User: An aspartate sits in a loop between helices at this site on an MgtE intracellular N domain-containing protein from Ectothiorhodospira. How does my nanobody engage it?

Target: MTRIINHMGRLMNQVLRTLESPARPPAESYPVAEAIRRGDFGSARLNFLKLPRQSQIRMLQTMDQSAIRRLTLGLPDTTLAHLCAQGPAPLGKTIVGALPEGRRRGVSLMCEQHRRQHS

Starting nanobody: QVQLQESGGGTVQPGGSLKLSCSAAPESASSIKAMGWFRQAPGQEREFVAGIRSNFGVTYYADSVKGRFTISRDNAMNAVYLQMNSVKAEDTAVYYCAAQRRFSFFLREEDFDYWGQGTQVTVSS

Backbone model:
């Protein structure tokens, strides 16, 4: 009981920190945000891959379409499929839609497979 | 150039409700990345109240208003609304609508490019 309550308290604090005003990203997201501001999407992707999955999804949801496309084009298809499967449906559609035609079918299929395994 | 027009300000009793509206000119709506509300009480710095991003509709609230205020938007991001419920004396301020055209991960005062003229909200018994 106490461990579950403390874990829920930590999760609530993380959510509040992300959603609080001024809207300041968590410290772990700063290297990604700064790299994107500089236009350095190589560094942005390296730092993005270090984030926990839920932080990756939340960060993508704050981004505009152009930044999402530039970031996700350079990520592995397996990573994109997990983001598509675990994030909200509109985000998955944006991720897949940003890909060149040759990558879309493979990522979409893996996304559907992961959704069946995790839902 | 984005022009913002607030409306809905006025006097309300403690515990009451008020709805603020802010509209942007239609030609600029598609370029807006986020909209928000800030407020400034006499002798204080302007502070963030609520914000909403256009791409996925993610919302943000200051701790002091969570659970009492709700930000919403129309589909084209032409307008944003602030529903103020359970208002308190501390909510008395000039409320400013703001719009972000250049994308930023932050919704700080300096991250908004365009500002309305402000609308007074007064909470008094």
């Amino acid at each position: 009981m106490t461990r579950i309550i403390n874990h829920m308290g930590r999760l609530m604090n993380q959510v509040l920190r992300t959603l609080e005003s001024p809207a300041r990203p968590p410290a772990e997201s700063y290297p990604v945000a700064e790299a994107i501001r500089r236009g350095d999407f190589g560094s942005a992707r390296l730092n993005f891959l270090k984030l926990p999955r839920q932080s990756q999804i939340r960060m993508l949801q704050t981004m505009d379409q152009s930044a999402i496309r530039r970031l996700t084009l350079g990520l592995p298809d397996t990573t994109l499929a997990h983001l598509c499967a675990q994030g909200p449906a509109p985000l998955g559609k944006t991720i897949v839609g940003a890909l060149p035609e040759g990558r879309r079918r493979g990522v979409s299929l893996m996304c559907e497979q992961h959704r069946r395994q995790h839902s | 150039q984005v022009q913002l027009q607030e409306s809905g300000g006025g006097t309300v009793q403690p515990g009451g409700s008020l709805k603020l509206s802010c509209s942007a000119a239609p030609e600029s709506a598609s370029s807006i990345k986020a909209m928000g509300w800030f407020r400034q009480a006499p002798g204080q710095e302007r502070e963030f109240v609520a914000g909403i991003r256009s791409n996925f509709g993610v919302t943000y609230y200051a701790d002091s208003v969570k659970g009492r205020f709700t930000i919403s938007r129309d589909n084209a991001m032409n307008a944003v609304y602030l529903q103020m419920n359970s208002v308190k004396a501390e909510d008395t301020a000039v409320y400013y609508c703001a719009a972000q055209r250049r994308f930023s991960f932050f919704l700080r005062e300096e991250d908004f490019d365009y500002w309305g003229q402000g609308t007074q909200v007064t909470v008094s018994s």

Model: That aspartate, target D64, forms a salt bridge with K33 in the binder's CDR1, numbering each chain sequentially. In CDR2, F56 nestles among target Q61, I68, P90, L91 and T94. In CDR3, F103 lies along target T62 to D64, while F105 meets target A33, I36, M59 and M63. All structures and effects on binding here are computed, not measured.

User: Does T59F+L107W improve or worsen binding?

Model: It is predicted to worsen it greatly. In the parent sequence, meaning the best design so far, CDR2's T59 has no lasting contact and CDR3's L107 rests against target A23. The variant has no reliable placement, leaving the cause open.

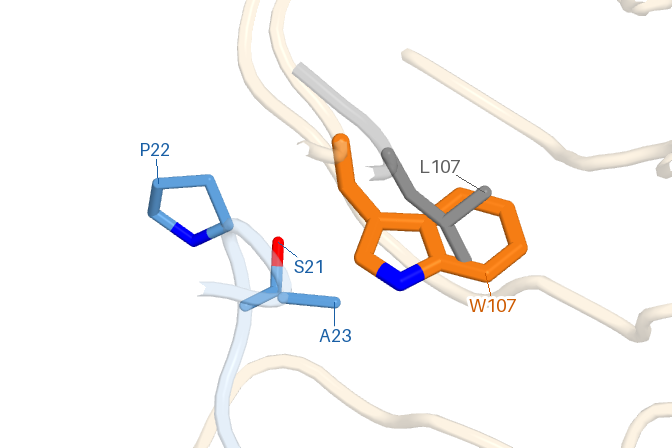
L107W is overlaid on the parent's pose near target S21, P22 and A23, with the old side chain gray, the new one orange and target residues blue. Each close-up shows one of several predicted models, with close polar atoms joined by dashes; the description keeps to bonds found in a majority of the models.

User: Is K33R+F56I+F103Y+L107I a tighter or looser binder than the parent sequence?

Model: Far looser, by prediction. It alters the salt bridge and nonpolar contacts across all three CDRs, and no dependable pose emerges. Isoleucine may underfill the pocket around target I68, but that replacement is not isolated.

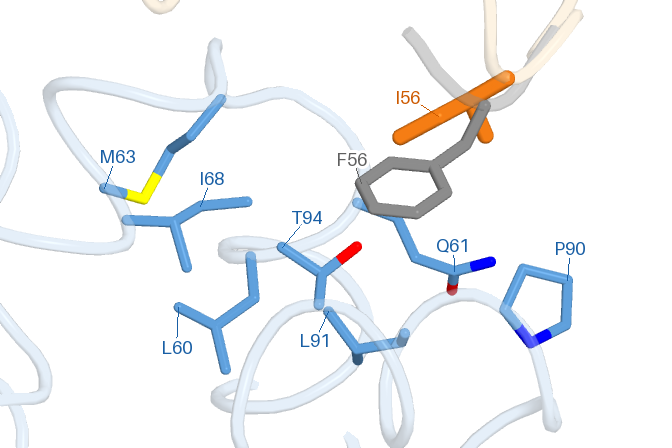
F56I is overlaid on the parent's pose among target Q61, I68, P90, L91 and T94.

User: Does F56V+V58F+F105D+L107R leave binding unchanged?

Model: No, predicted binding drops sharply, and the pose is uncertain. Both CDR2 replacements resize side chains touching target Q61, while CDR3 gains charges where it met target A23, I36 and M59. Burying aspartate against that nonpolar surface is plausibly costly.

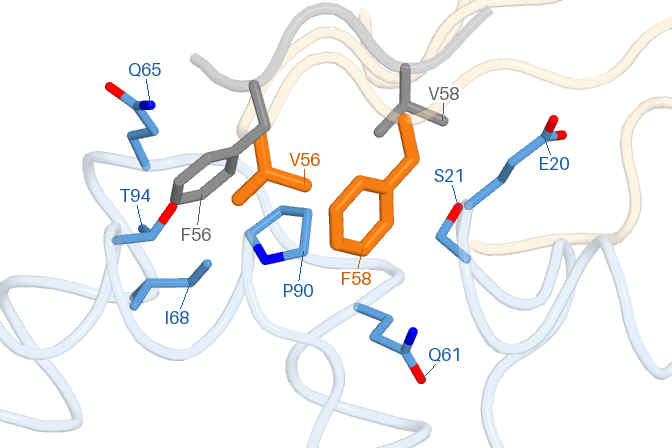
F56V and V58F appear with target Q61, Q65, I68 and P90.

User: Before I order F106N, does it hurt binding?

Model: No, it is predicted to help, and this becomes the parent sequence. The CDR3 phenylalanine lay against target R24, P25 and Y30; asparagine instead hydrogen-bonds to target S21. Binder K33 adds packing against target D64, while framework F48 leaves target S21. A smaller side chain seems to suit this position.

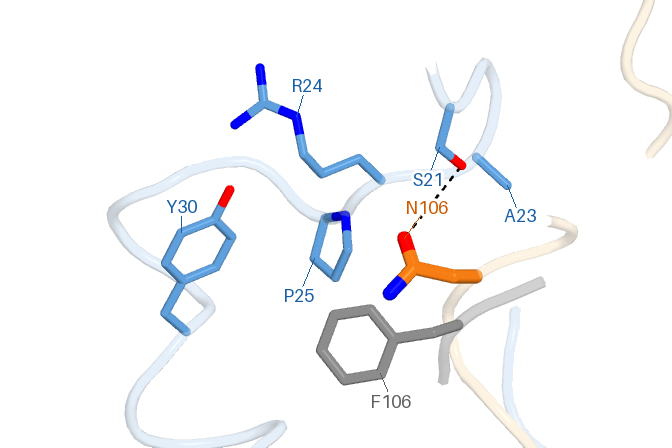
F106N appears with target S21, R24, P25 and Y30.

User: Describe how R102E+F103Y+N106F+L107P binds compared with the parent sequence.

Model: Much more weakly in the model, with no trustworthy pose. In CDR3, R102 had no stable contact, but restoring F106 removes the hydrogen bond to target S21, and proline may distort the backbone beside target A23.

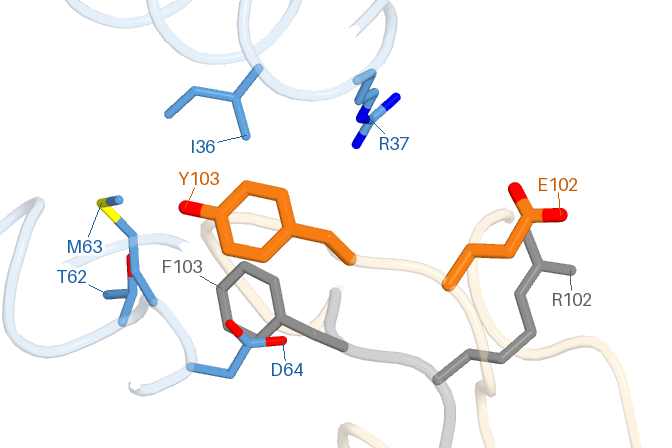
F103Y and R102E appear with target I36, R37 and T62 to D64.

User: Is binding better or worse with R101V+R108T?

Model: Better, as predicted, so both CDR3 replacements carry forward. Position 101 has no steady contact before or after. Binder R108 touched target S21, whereas T108 meets target R24, and framework F48 gains target A23. Shedding positive charge may help against this arginine-rich target, though neither replacement can take individual credit.

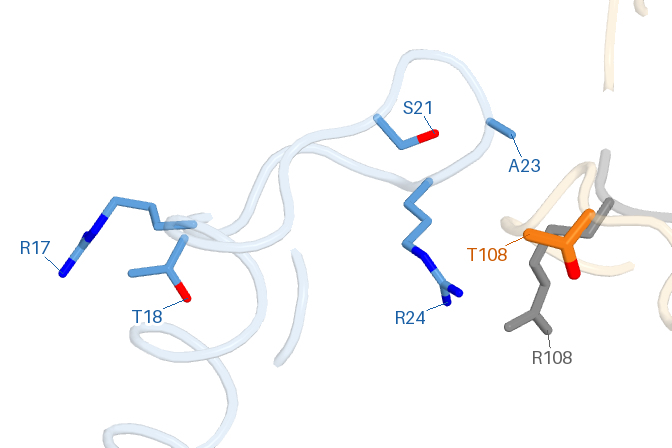
R108T appears with target R17, S21, A23 and R24.

User: Does L107Y make a tighter or looser binder?

Model: A far looser one is predicted. CDR3's L107 both touched target A23 and shared a backbone hydrogen bond with it. The variant cannot be placed reliably; perhaps the loop, as it stands, cannot accommodate the ring.

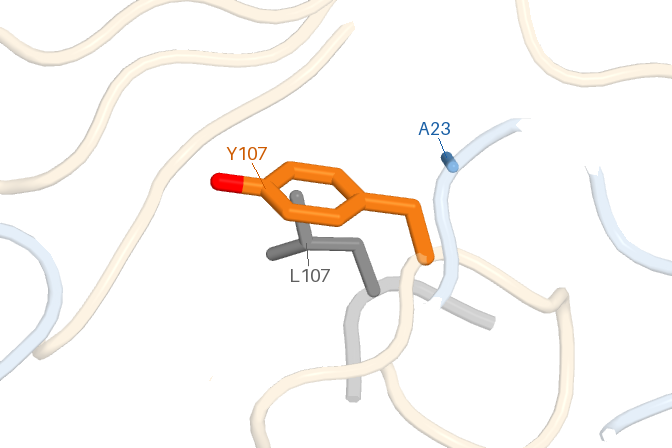
L107Y appears beside target A23.

User: Does binding stay the same with Y60A+F103W+F105L+L107Y?

Model: No, predicted binding rises, and all four enter the parent sequence. The pose shifts. In CDR3, W103 leaves target D64 for A33, I36 and R37, keeps M63, and hydrogen-bonds to T62 and, through its own backbone, R37. Binder L105 gives up target I36 and M63 and gains S29 and Y30.

In CDR2, A60 only grazes the target, as Y60 did, while T59 gains a backbone hydrogen bond with target L19. Binder Y107 rests against target A23. That tyrosine was harmful alone, so its effect apparently depends on the accompanying replacements.

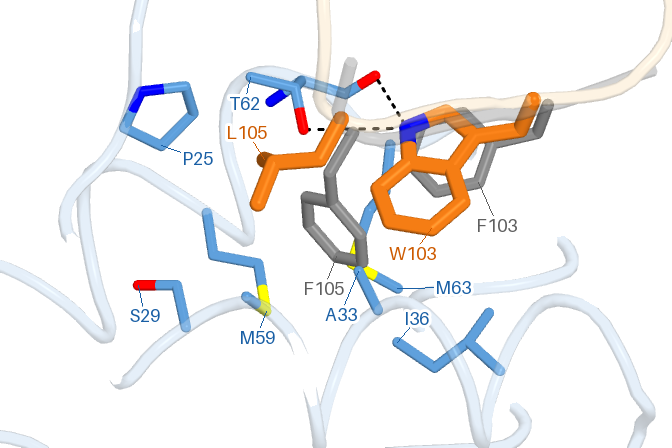
F105L and F103W appear near target A33, I36, M59 and T62, with the old binder overlaid on the new pose.

User: Would ordering R53I+R102I+N106Q cost me binding?

Model: Yes, predicted binding suffers badly. CDR2's R53 touched target T62, while CDR3's R102 and N106 touched target R37 and Y30, respectively. Removing the like-charge pairing with R37 looks attractive, yet this combination yields no credible pose to explain the loss.

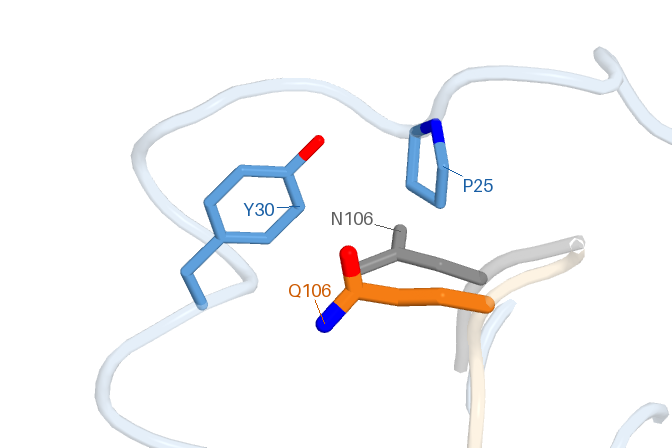
N106Q is overlaid on the parent's pose near target P25 and Y30.

User: How does W103Y+N106G+E109P compare with the parent sequence?

Model: It is predicted to bind more tightly, and these CDR3 replacements are kept. Y103 retains target A33, I36 and M63, plus hydrogen bonds to T62 and R37. G106 only brushes target P25 and Y30, and position 109 still has no steady contact.

Binder R53 gains a hydrogen bond to the backbone of target T62, and binder A60 and L105 add packing, although binder T59 loses its backbone bonds to target L19 and S21. Glycine and proline may help by reshaping the loop.

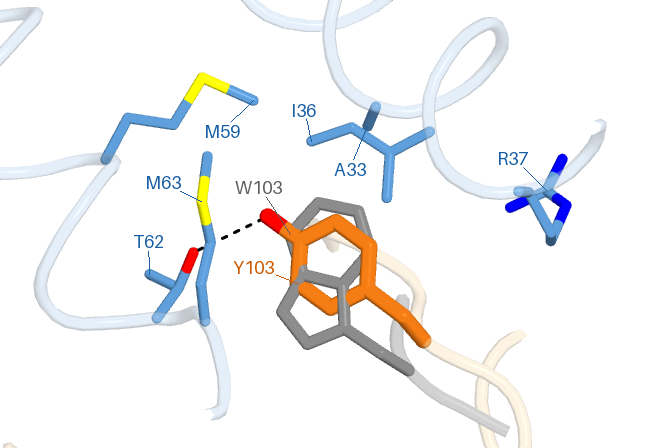
W103Y appears with target A33, I36, R37, T62 and M63.

User: Does N55V improve binding or worsen it?

Model: Neither; it looks about neutral in the prediction, so the parent sequence stays. CDR2's N55 hydrogen-bonded to the backbone of target M63 and touched D64. Valine lies against target D64 and Q65, perhaps offsetting the lost bond.

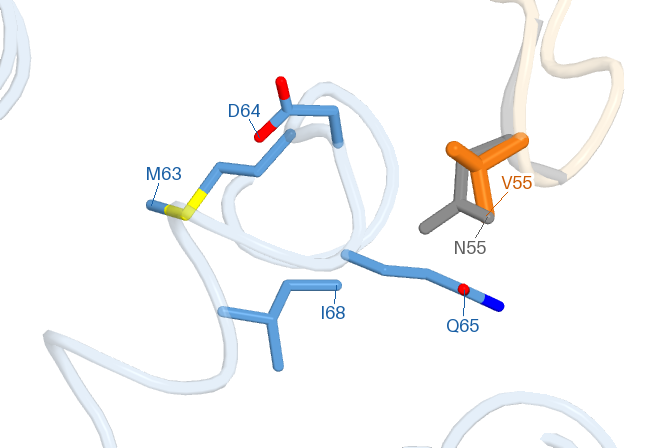
N55V appears with target M63, D64 and Q65.

User: Is R102F+G106A+Y107K tighter or looser?

Model: Much looser, as computed. These CDR3 positions touched target R37, brushed P25 and Y30, and lay against P22 and A23, respectively. Lysine may suit that last, nonpolar pair poorly, but no reliable pose confirms it.

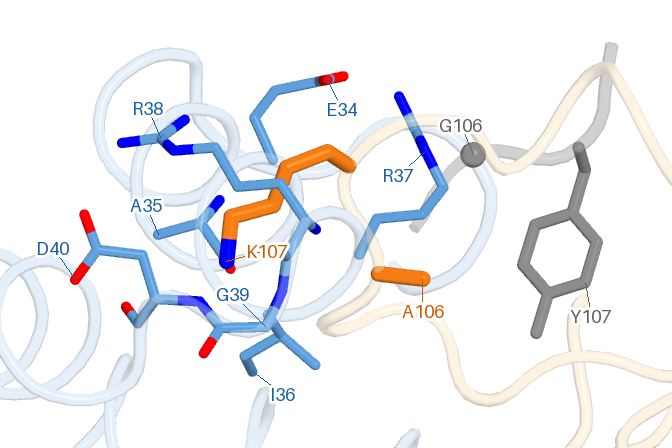
Y107K and G106A are overlaid on the parent's pose, with target E34 to D40 drawn.

User: Is binding unchanged by F56M+R102G+Y103F+L105F?

Model: No, modelled binding falls steeply, leaving the pose unresolved. CDR2 loses its ring beside target I68 and P90. CDR3 loses the side chain touching target R37 and the hydroxyl that probably bonds to T62, while adding bulk near target Y30. Any of these could contribute.

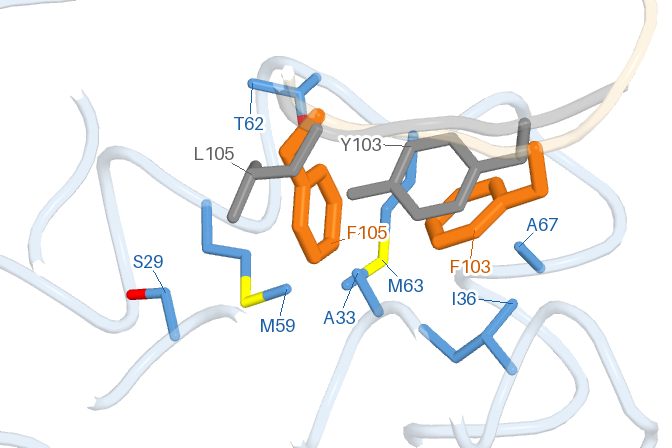
L105F and Y103F are overlaid on the parent's pose near target A33, I36, M59 and T62.

User: Before Y103L+S104Y+L105T goes on my order sheet, does it hurt binding?

Model: Yes, severely, according to the prediction, which finds no convincing pose. CDR3's Y103 and L105 covered the patch around target A33, and smaller replacements may leave it exposed. Binder S104, which only skimmed target R37, also becomes much bulkier.

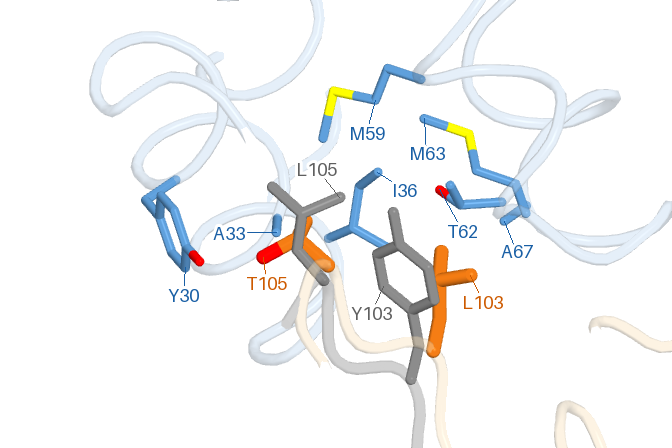
L105T and Y103L are overlaid on the parent's pose near target Y30, A33, I36 and M59.

User: Describe how V58T binds relative to the parent sequence.

Model: About equally well, by prediction, so it is not carried forward. CDR2's valine rested against target Q61, and the similarly sized threonine hydrogen-bonds to that residue's backbone, apparently an even trade.

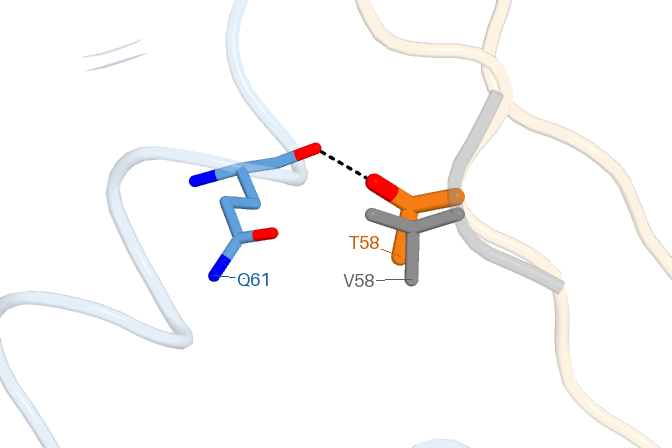
V58T appears beside target Q61.

User: Does T59S+Y103F+S104I+G106N improve or worsen binding?

Model: It is expected to worsen it greatly, and the placement is unreliable. CDR2's T59 and CDR3's S104 and G106 made only glancing contacts, while Y103 hydrogen-bonded to target T62. Losing that hydroxyl or glycine's backbone freedom could be responsible.

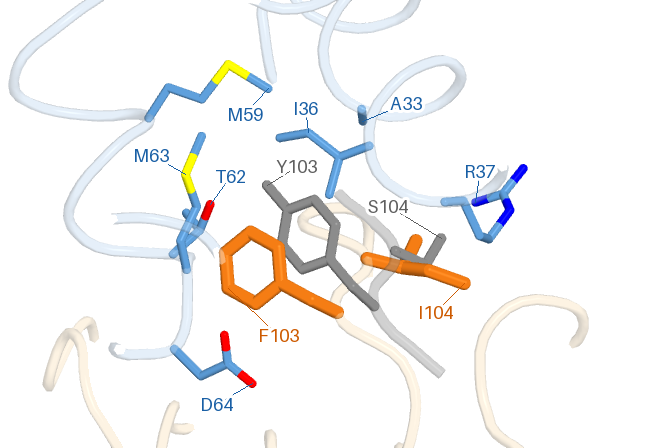
Y103F and S104I are overlaid on the parent's pose near target I36, R37, T62 and M63.

User: Would R53Q+Y107M bind more tightly or more loosely?

Model: Far more loosely, in the model. CDR2's R53 bonded to the backbone of target T62, and CDR3's Y107 covered target P22 and A23. Glutamine may fall short and methionine lacks a flat ring, but without a dependable pose both explanations are tentative.

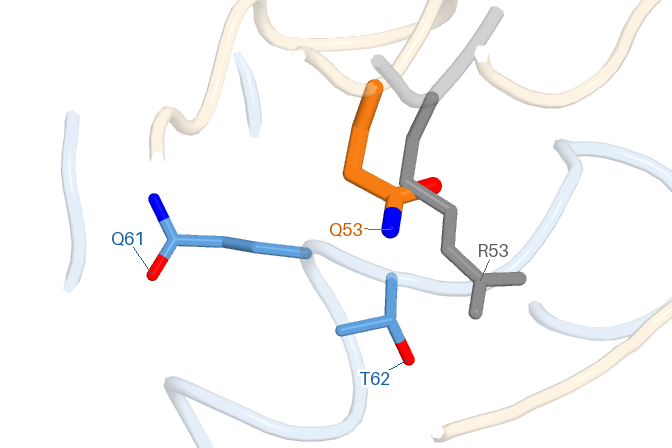
R53Q appears with target Q61 and T62.

User: Which design is best overall, and what does this target want?

Model: The best carries Y60A+R101V+F103Y+F105L+F106G+L107Y+R108T+E109P. It is predicted to bind far better than the start, with a confidently modelled interface.

Final nanobody: QVQLQESGGGTVQPGGSLKLSCSAAPESASSIKAMGWFRQAPGQEREFVAGIRSNFGVTAYADSVKGRFTISRDNAMNAVYLQMNSVKAEDTAVYYCAAQVRYSLGYTPEDFDYWGQGTQVTVSS

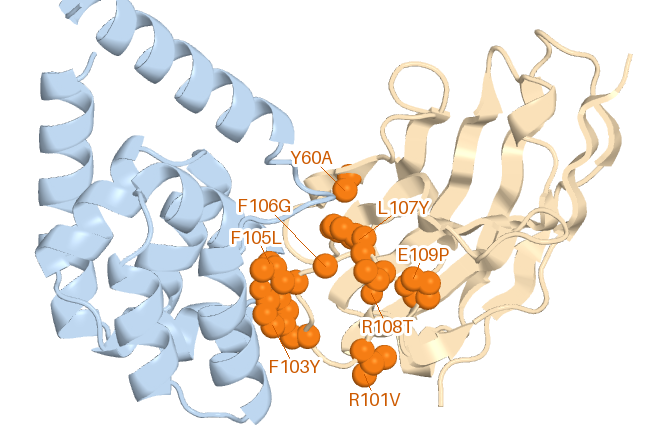
The final complex shows the target in pale blue and the binder in pale orange, with side chains that differ from the start as orange spheres.

The predictions favor keeping binder K33 opposite target D64, binder R53 at the backbone of target T62, and aromatic binder F56 among target I68, P90 and L91, although none was replaced alone. In CDR3, they favor a hydrogen-bonding aromatic at 103 spanning target I36 and T62, with leucine at 105 against target Y30, A33 and M59. Position 106 does well small, and tyrosine at 107 suits target P22 and A23 once accompanied by other replacements. Binder 55 tolerates valine and 58 tolerates threonine.

They disfavor combinations that put charge at binder 105 or 107, remove the ring at 56, or take the hydrogen-bonding group from 103. Those cautions come from grouped replacements, so each one's individual cost remains uncertain.